Improving a minibinder against an Oceanospirillum transcriptional repressor

The target is a transcriptional repressor from Oceanospirillum, possibly a single domain of it. Its binding site is largely helical, with contributions from strands and loops.

Target sequence: MSNLVDSPTAHSAQIAETLAYAKTRCQTLGVKLTAKRQKVLQVLLEANRPLSAYELVDRFQATFGTPLPAMSAYRMLTLLLDNGFVHKLETTNQFLPCRHICCEHQHEPPQFLICDSCHQVKELSIGQQTLTELNNSIEKSGFILVRKQLELHGLCQQCQDAAL

Starting minibinder, 68 residues: SLDDMTFDELAAELREEAAKSDNPDEVADYYFRFGLRHRGSSNDEVDELFRKLWEEFPGDDDDDDYDD

The site includes a target helix carrying A70, M71, Y74 and R75, another carrying Y54 and D58, the strand residues K88, N93 and F95, and a basic patch of K32, K36 and R37. The binder meets it with its second and third helices and an acidic tail. All structures and binding outcomes here come from computation, not from measurement. Each variant applies several swaps to the incumbent, the best binder so far, and is compared with it.

D25N+D29N+R51F+D62A ranks better than the starting design. On the binder's third helix, R51 has no stable partner, whereas F51 lies against target Y74, L77, T78, L81 and F95, a mostly nonpolar surface that suits an aromatic ring. D25N and D62A each give up a salt bridge to target R75, while D29N preserves the hydrogen bond to the backbone of target A70. The new packing plausibly outweighs the lost charge pairs, though no swap is tested alone. This variant becomes the incumbent.

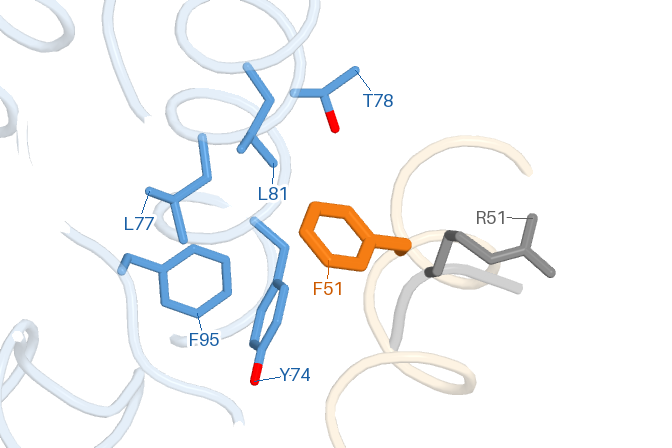
R51F beside target Y74, L77, T78, L81 and F95, with the old side chain gray, the new one orange and target residues blue. Each close-up shows one of several predicted models, with close polar atoms joined by dashes; only those that persist from model to model count as bonds in the text.

With N29D+W54I, predicted affinity increases. The restored binder D29 keeps its bond to the backbone of target A70 and also rests on P69. Binder I54 retains the tryptophan's contacts with target M71, Y74 and R75 but loses the packing and hydrogen bond at T78. Target R75 now forms hydrogen bonds with binder N25 and with the backbone of binder F57, so the smaller side chain may let its neighbors settle more favorably. Both swaps pass into the new incumbent.

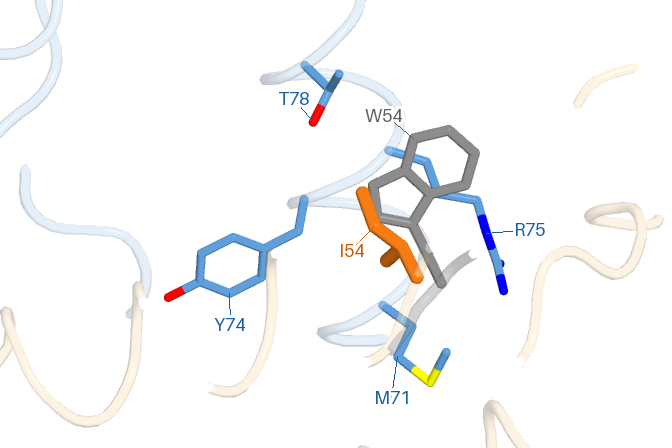
W54I with target M71, Y74, R75 and T78.

A28G+D61G ranks about the same, so the incumbent stays. Without its methyl group, binder position 28 only grazes target M71. In the tail, G61 loses the aspartate's hydrogen bond to target S72 and salt bridge to R75, while binder F32 gains contact with target Y74. The lost contacts appear dispensable, or are offset by that gain.

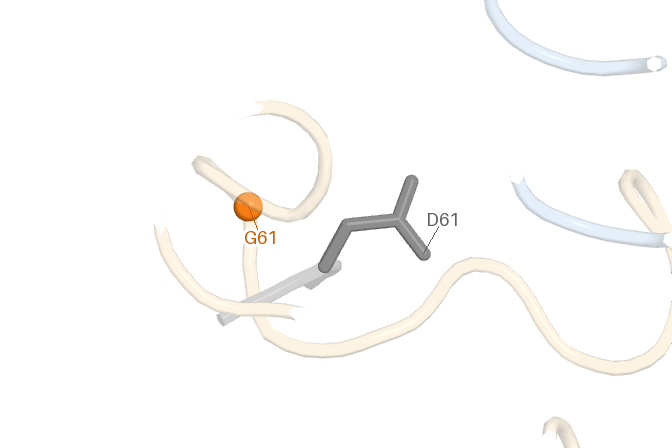
D61G, with the old binder laid onto the new pose and no target residue close enough to draw.

D44R+Y66E leaves predicted affinity essentially unchanged and is not kept. Binder position 44 trades packing against target N93 for a hydrogen bond to the backbone of target E90. Binder Y66 lies against target K32, but E66 merely brushes target T34 and A35. An extra negative charge near a basic patch does not guarantee a salt bridge.

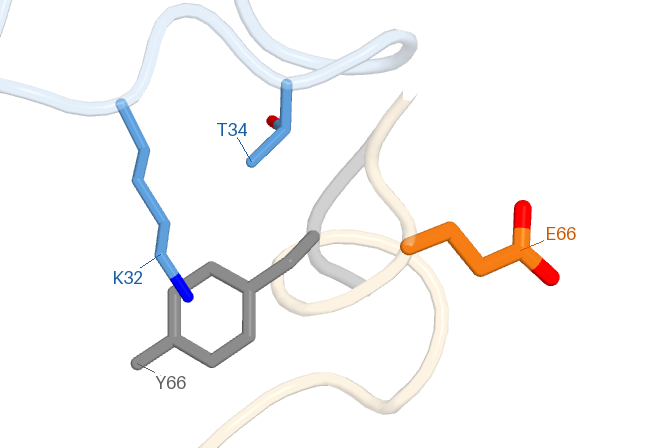
Y66E with target K32 and T34.

N25D+D44A+V46L+Y66D also ranks level with the incumbent, which remains. Binder D25 recovers its salt bridge to target R75 and its contact with M71, but binder D61 loses its own bridge to that arginine, as though the aspartates compete. Binder L46 meets target Y54 as valine does. The swaps at 44 and 66 give up packing against target N93 and K32.

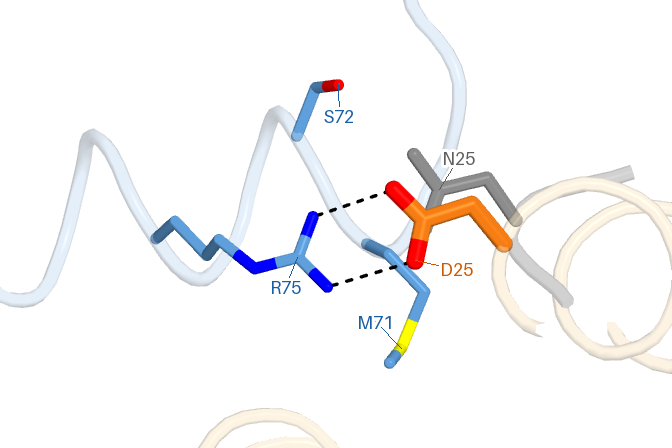
N25D with target M71, S72 and R75.

N25W+D29M+F32V+F57Q brings a large predicted loss. The variant cannot be placed reliably on the target, so only the old contacts offer clues. In the incumbent, F32 spans target A53, Y54 and A70, D29 bonds to the backbone of target A70, and N25 and F57 bond to target R75. Valine has less reach than phenylalanine, and methionine is a poor substitute for a hydrogen-bonding carboxylate, but any of these swaps could contribute.

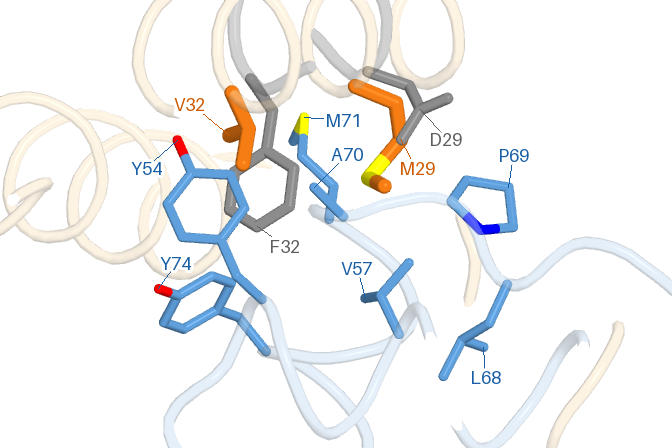
D29M+F32V laid onto the earlier design's pose, with target Y54, V57, L68, P69, A70, M71 and Y74.

N43D+V46I+F50L+I54L ranks far worse and yields no trustworthy pose. The incumbent's F50 and I54 together cover target A70, M71, Y74 and R75, and its V46 touches target Y54. Their replacements are still hydrophobic, which suggests that shape matters here as well as nonpolar character. The new charge at binder position 43, previously at the fringe of the interface, is another possible cause.

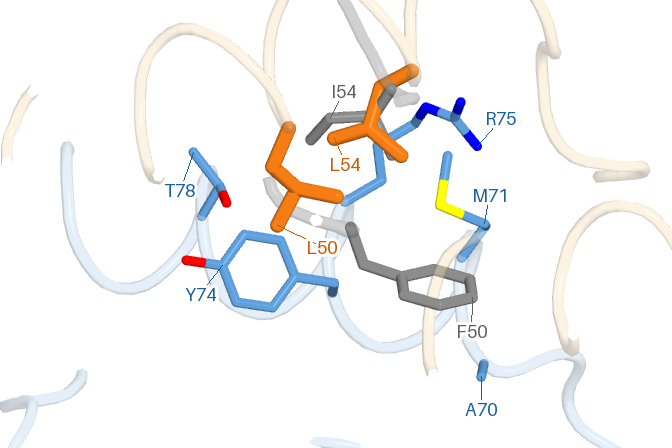
I54L+F50L with target A70, M71, Y74, R75 and T78.

R33N+R37W+D61E+Y66I is expected to be a weaker binder. The binder's R37 lies against target Y54, makes a backbone hydrogen bond with it and pairs with target D58; tryptophan keeps only the packing. Binder E61 and I66 have no lasting contacts, and position 33 stays marginal. Binder F32 also loses its backbone bond with target Y54, and binder N25 its bond to target R75. A looser hold around target Y54 is a reasonable explanation.

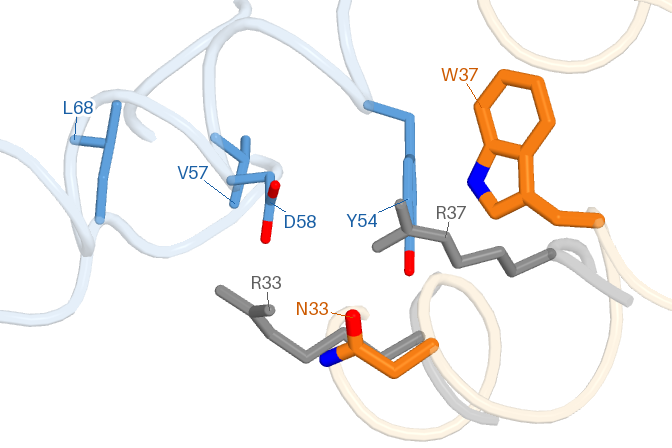
R37W+R33N with target Y54, V57, D58 and L68.

For D29K+N43D+F50I+D67Q, predicted affinity decreases sharply, and the binding geometry is too uncertain to read. Lysine cannot accept a hydrogen bond from the backbone of target A70 as binder D29 can, and F50I removes the ring that lies on target A70, M71 and Y74. Binder D67 has little contact to lose. N43D again accompanies the loss of binder F50, so their effects cannot be separated here.

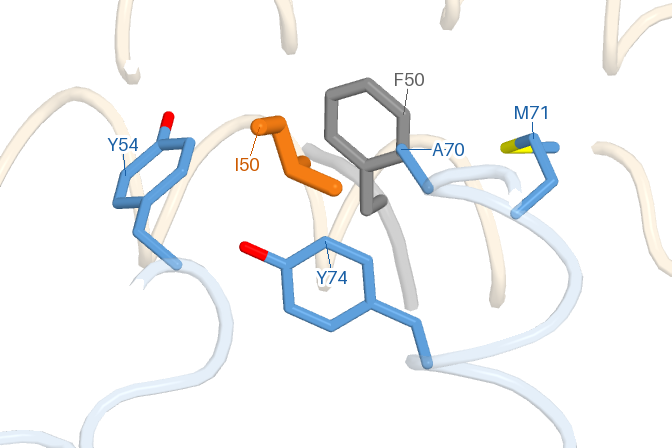
F50I with target Y54, A70, M71 and Y74.

N25D+F50L+F51W+I54K ranks much lower. Binder L50 no longer reaches target A70, and binder K54 leaves target M71, Y74 and R75 for T78. The bulkier W51 keeps the phenylalanine's partners and adds target K88, and binder D25 pairs with target R75. Elsewhere, binder R37 loses its hold on target Y54 and D58. Repacking the third helix seems to disturb the second, and a lysine near target R75 may add repulsion.

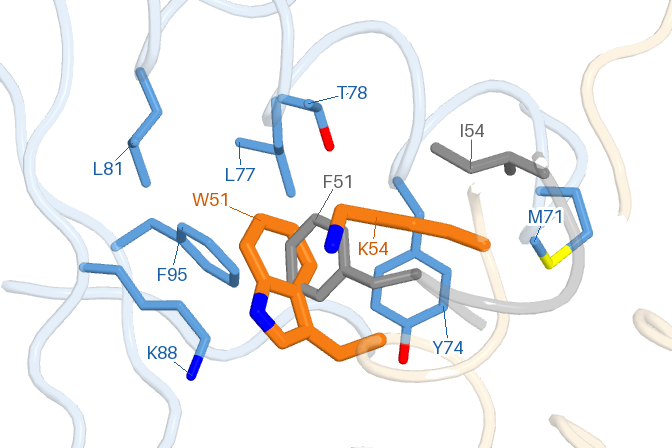
F51W+I54K with target M71, Y74, L77, T78, L81, K88 and F95.

N43I+D63N+D64E+Y66K gives neither a predicted gain nor a loss, and the incumbent holds. Binder I43 settles against target N93. In the tail, N63 loses the salt bridge to target K36, K66 leaves target K32, and E64 shifts from target T34 and R37 toward S72. Binder D65 takes over the bridge to target R37, suggesting that the tail's acids can cover for one another.

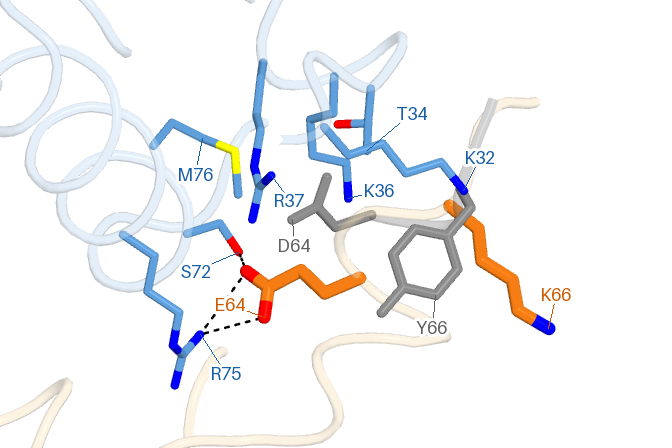
D64E+Y66K with target K32, T34, K36, R37, S72, R75 and M76.

F32T+F50L+F51Y+Y66K is expected to be a far weaker binder, and no dependable complex emerges. It removes the rings of binder F32 and F50, which both meet target A70, and adds a hydroxyl where binder F51 faces target Y74, L81 and F95. Since Y66K is tolerated in the preceding variant, the phenylalanine swaps are the likelier causes.

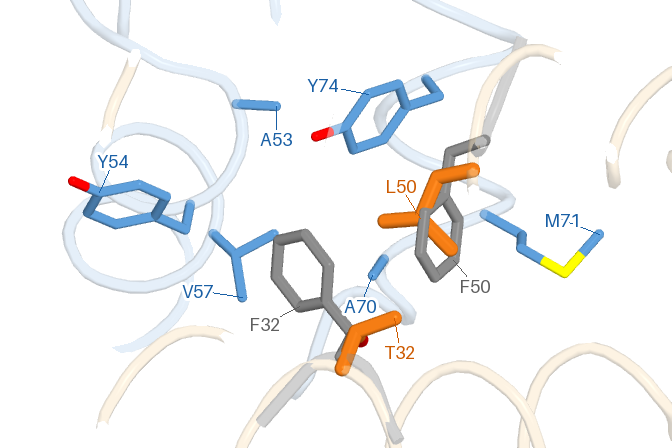
F32T+F50L with target A53, Y54, V57, A70, M71 and Y74.

F32R+I54R+D63G+D65L gives a large predicted loss, again with the pose unresolved. Arginines replace the hydrophobic binder residues that cover target A53, Y54 and A70 on one side and M71, Y74 and R75 on the other. Burying charge there is probably costly. The tail also loses D63, which pairs with target K36, and the little-engaged D65, leaving less negative charge to face a basic site.

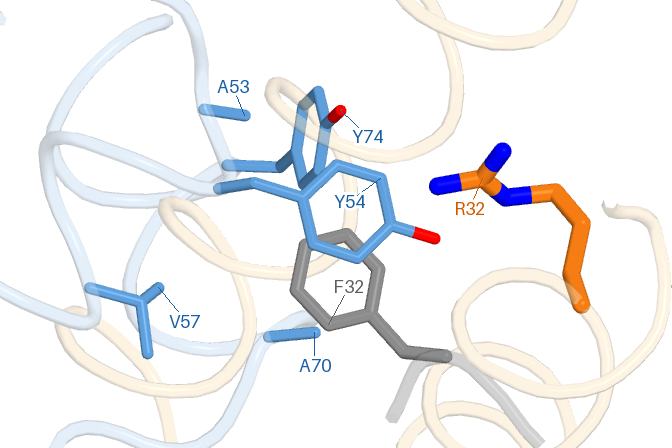
F32R laid onto the earlier design's pose, with target A53, Y54, V57, A70 and Y74.

D29N+N43L ranks about even and is not adopted. Binder N29 keeps the aspartate's contacts with target P69 and A70, so the hydrogen bond appears not to need a charge. Binder L43 fits against target S52, Y54 and N93, which asparagine only skims. The contacts do not explain why this extra packing brings no predicted gain.

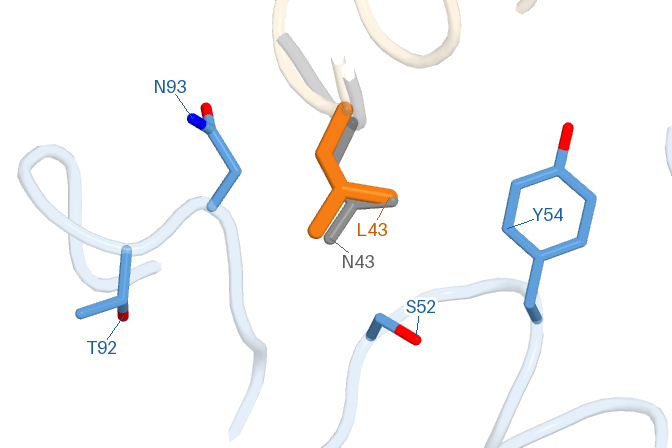
N43L with target S52, Y54, T92 and N93.

With N25M+R33M, predicted affinity holds steady, leaving the incumbent in place. Binder position 25 exchanges its hydrogen bond to target R75 for packing against target P69, M71 and S72, and binder M33 reaches target Y54 where arginine makes only glancing contacts. Losses elsewhere, including the bond from binder D61 to target S72, may balance these additions.

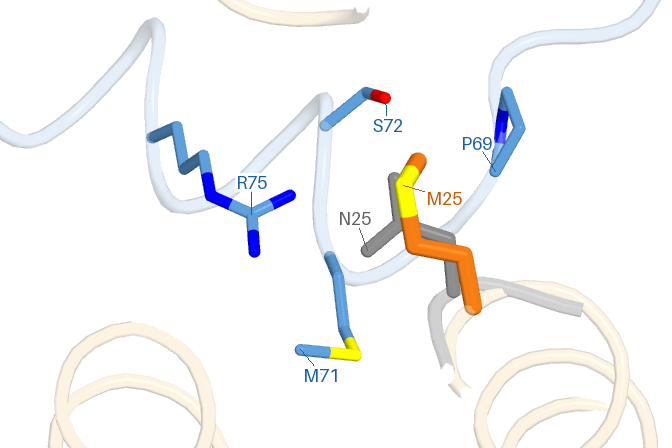
N25M with target P69, M71, S72 and R75.

R37W+D47G+F51R+F57L ranks far below the incumbent. Binder D47 hydrogen-bonds to target Y74, pairs with K88 and rests on F95, whereas glycine only skims Y74. Binder R51, as in the starting design, finds no lasting partner, giving up the ring's packing against target Y74, L81 and F95. Binder W37 again lacks the backbone bond to target Y54 and the bridge to D58, and binder position 57 trades its backbone bond to target R75 for contact with M71. The thinned packing around target Y74 probably matters, though all four swaps may contribute.

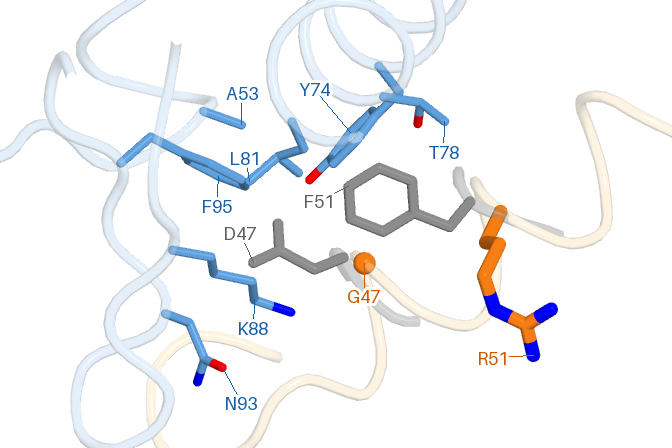
D47G+F51R with target A53, Y74, T78, L81, K88, N93 and F95.

R33M+D65S ranks no higher or lower to speak of, and is set aside. Both binder positions are peripheral before and after: 33 hovers near target V57 and D58, and 65 moves from grazing target T34 to grazing target R37. Such light contact fits the unchanged ranking.

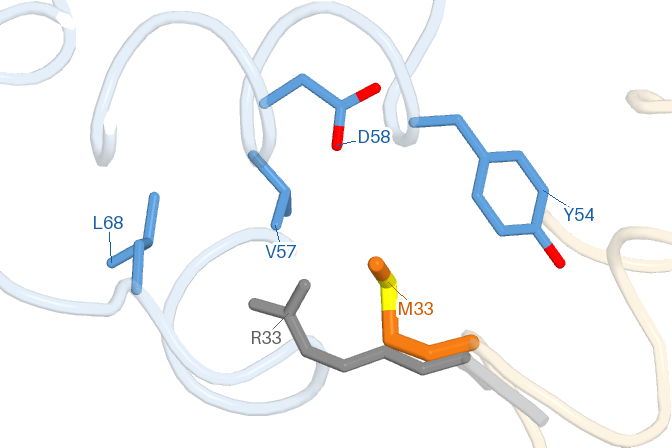
R33M with target Y54, V57, D58 and L68.

The best design overall is the second variant, which differs from the start by D25N+R51F+W54I+D62A, with position 29 back to aspartate. It ranks far better than the starting design, and its interface is predicted with confidence.

Final sequence: SLDDMTFDELAAELREEAAKSDNPNEVADYYFRFGLRHRGSSNDEVDELFFKLIEEFPGDDADDDYDD

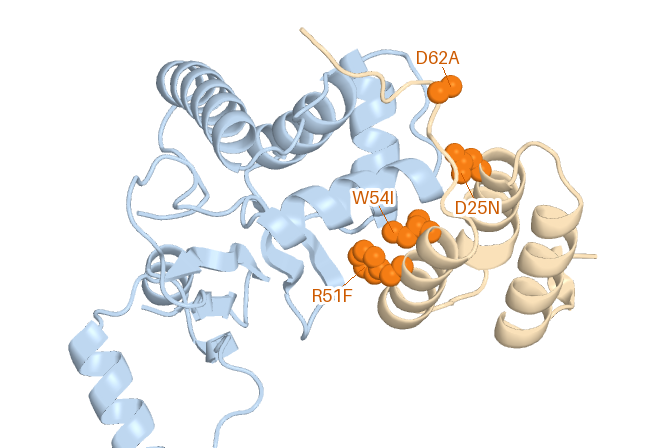
The whole final complex, with the target pale blue, the binder pale orange and the side chains that differ from the start as orange spheres.

Against this target, the predictions favor a well-fitted hydrophobic center. Binder F32 covers target A53, Y54 and A70; binder F50 covers target A70, M71 and Y74; binder F51 covers target Y74, L81 and F95; and binder I54 covers target M71, Y74 and R75. Every variant that replaces one of these phenylalanines ranks far worse, though always alongside other swaps. Around that center, the predictions favor aspartate or asparagine at binder position 29 for the backbone of target A70, arginine at 37 for target Y54 and D58, and aspartate at 47 for target Y74 and K88.

Binder positions 25, 33, 43 and 44 accept some swaps with little predicted effect, as does the acidic tail, where no single salt bridge appears essential. The swaps to avoid, on these predictions, are those that shrink the central rings, put positive charge at 32, 51 or 54, or strip away the polar contacts at 29, 37 and 47.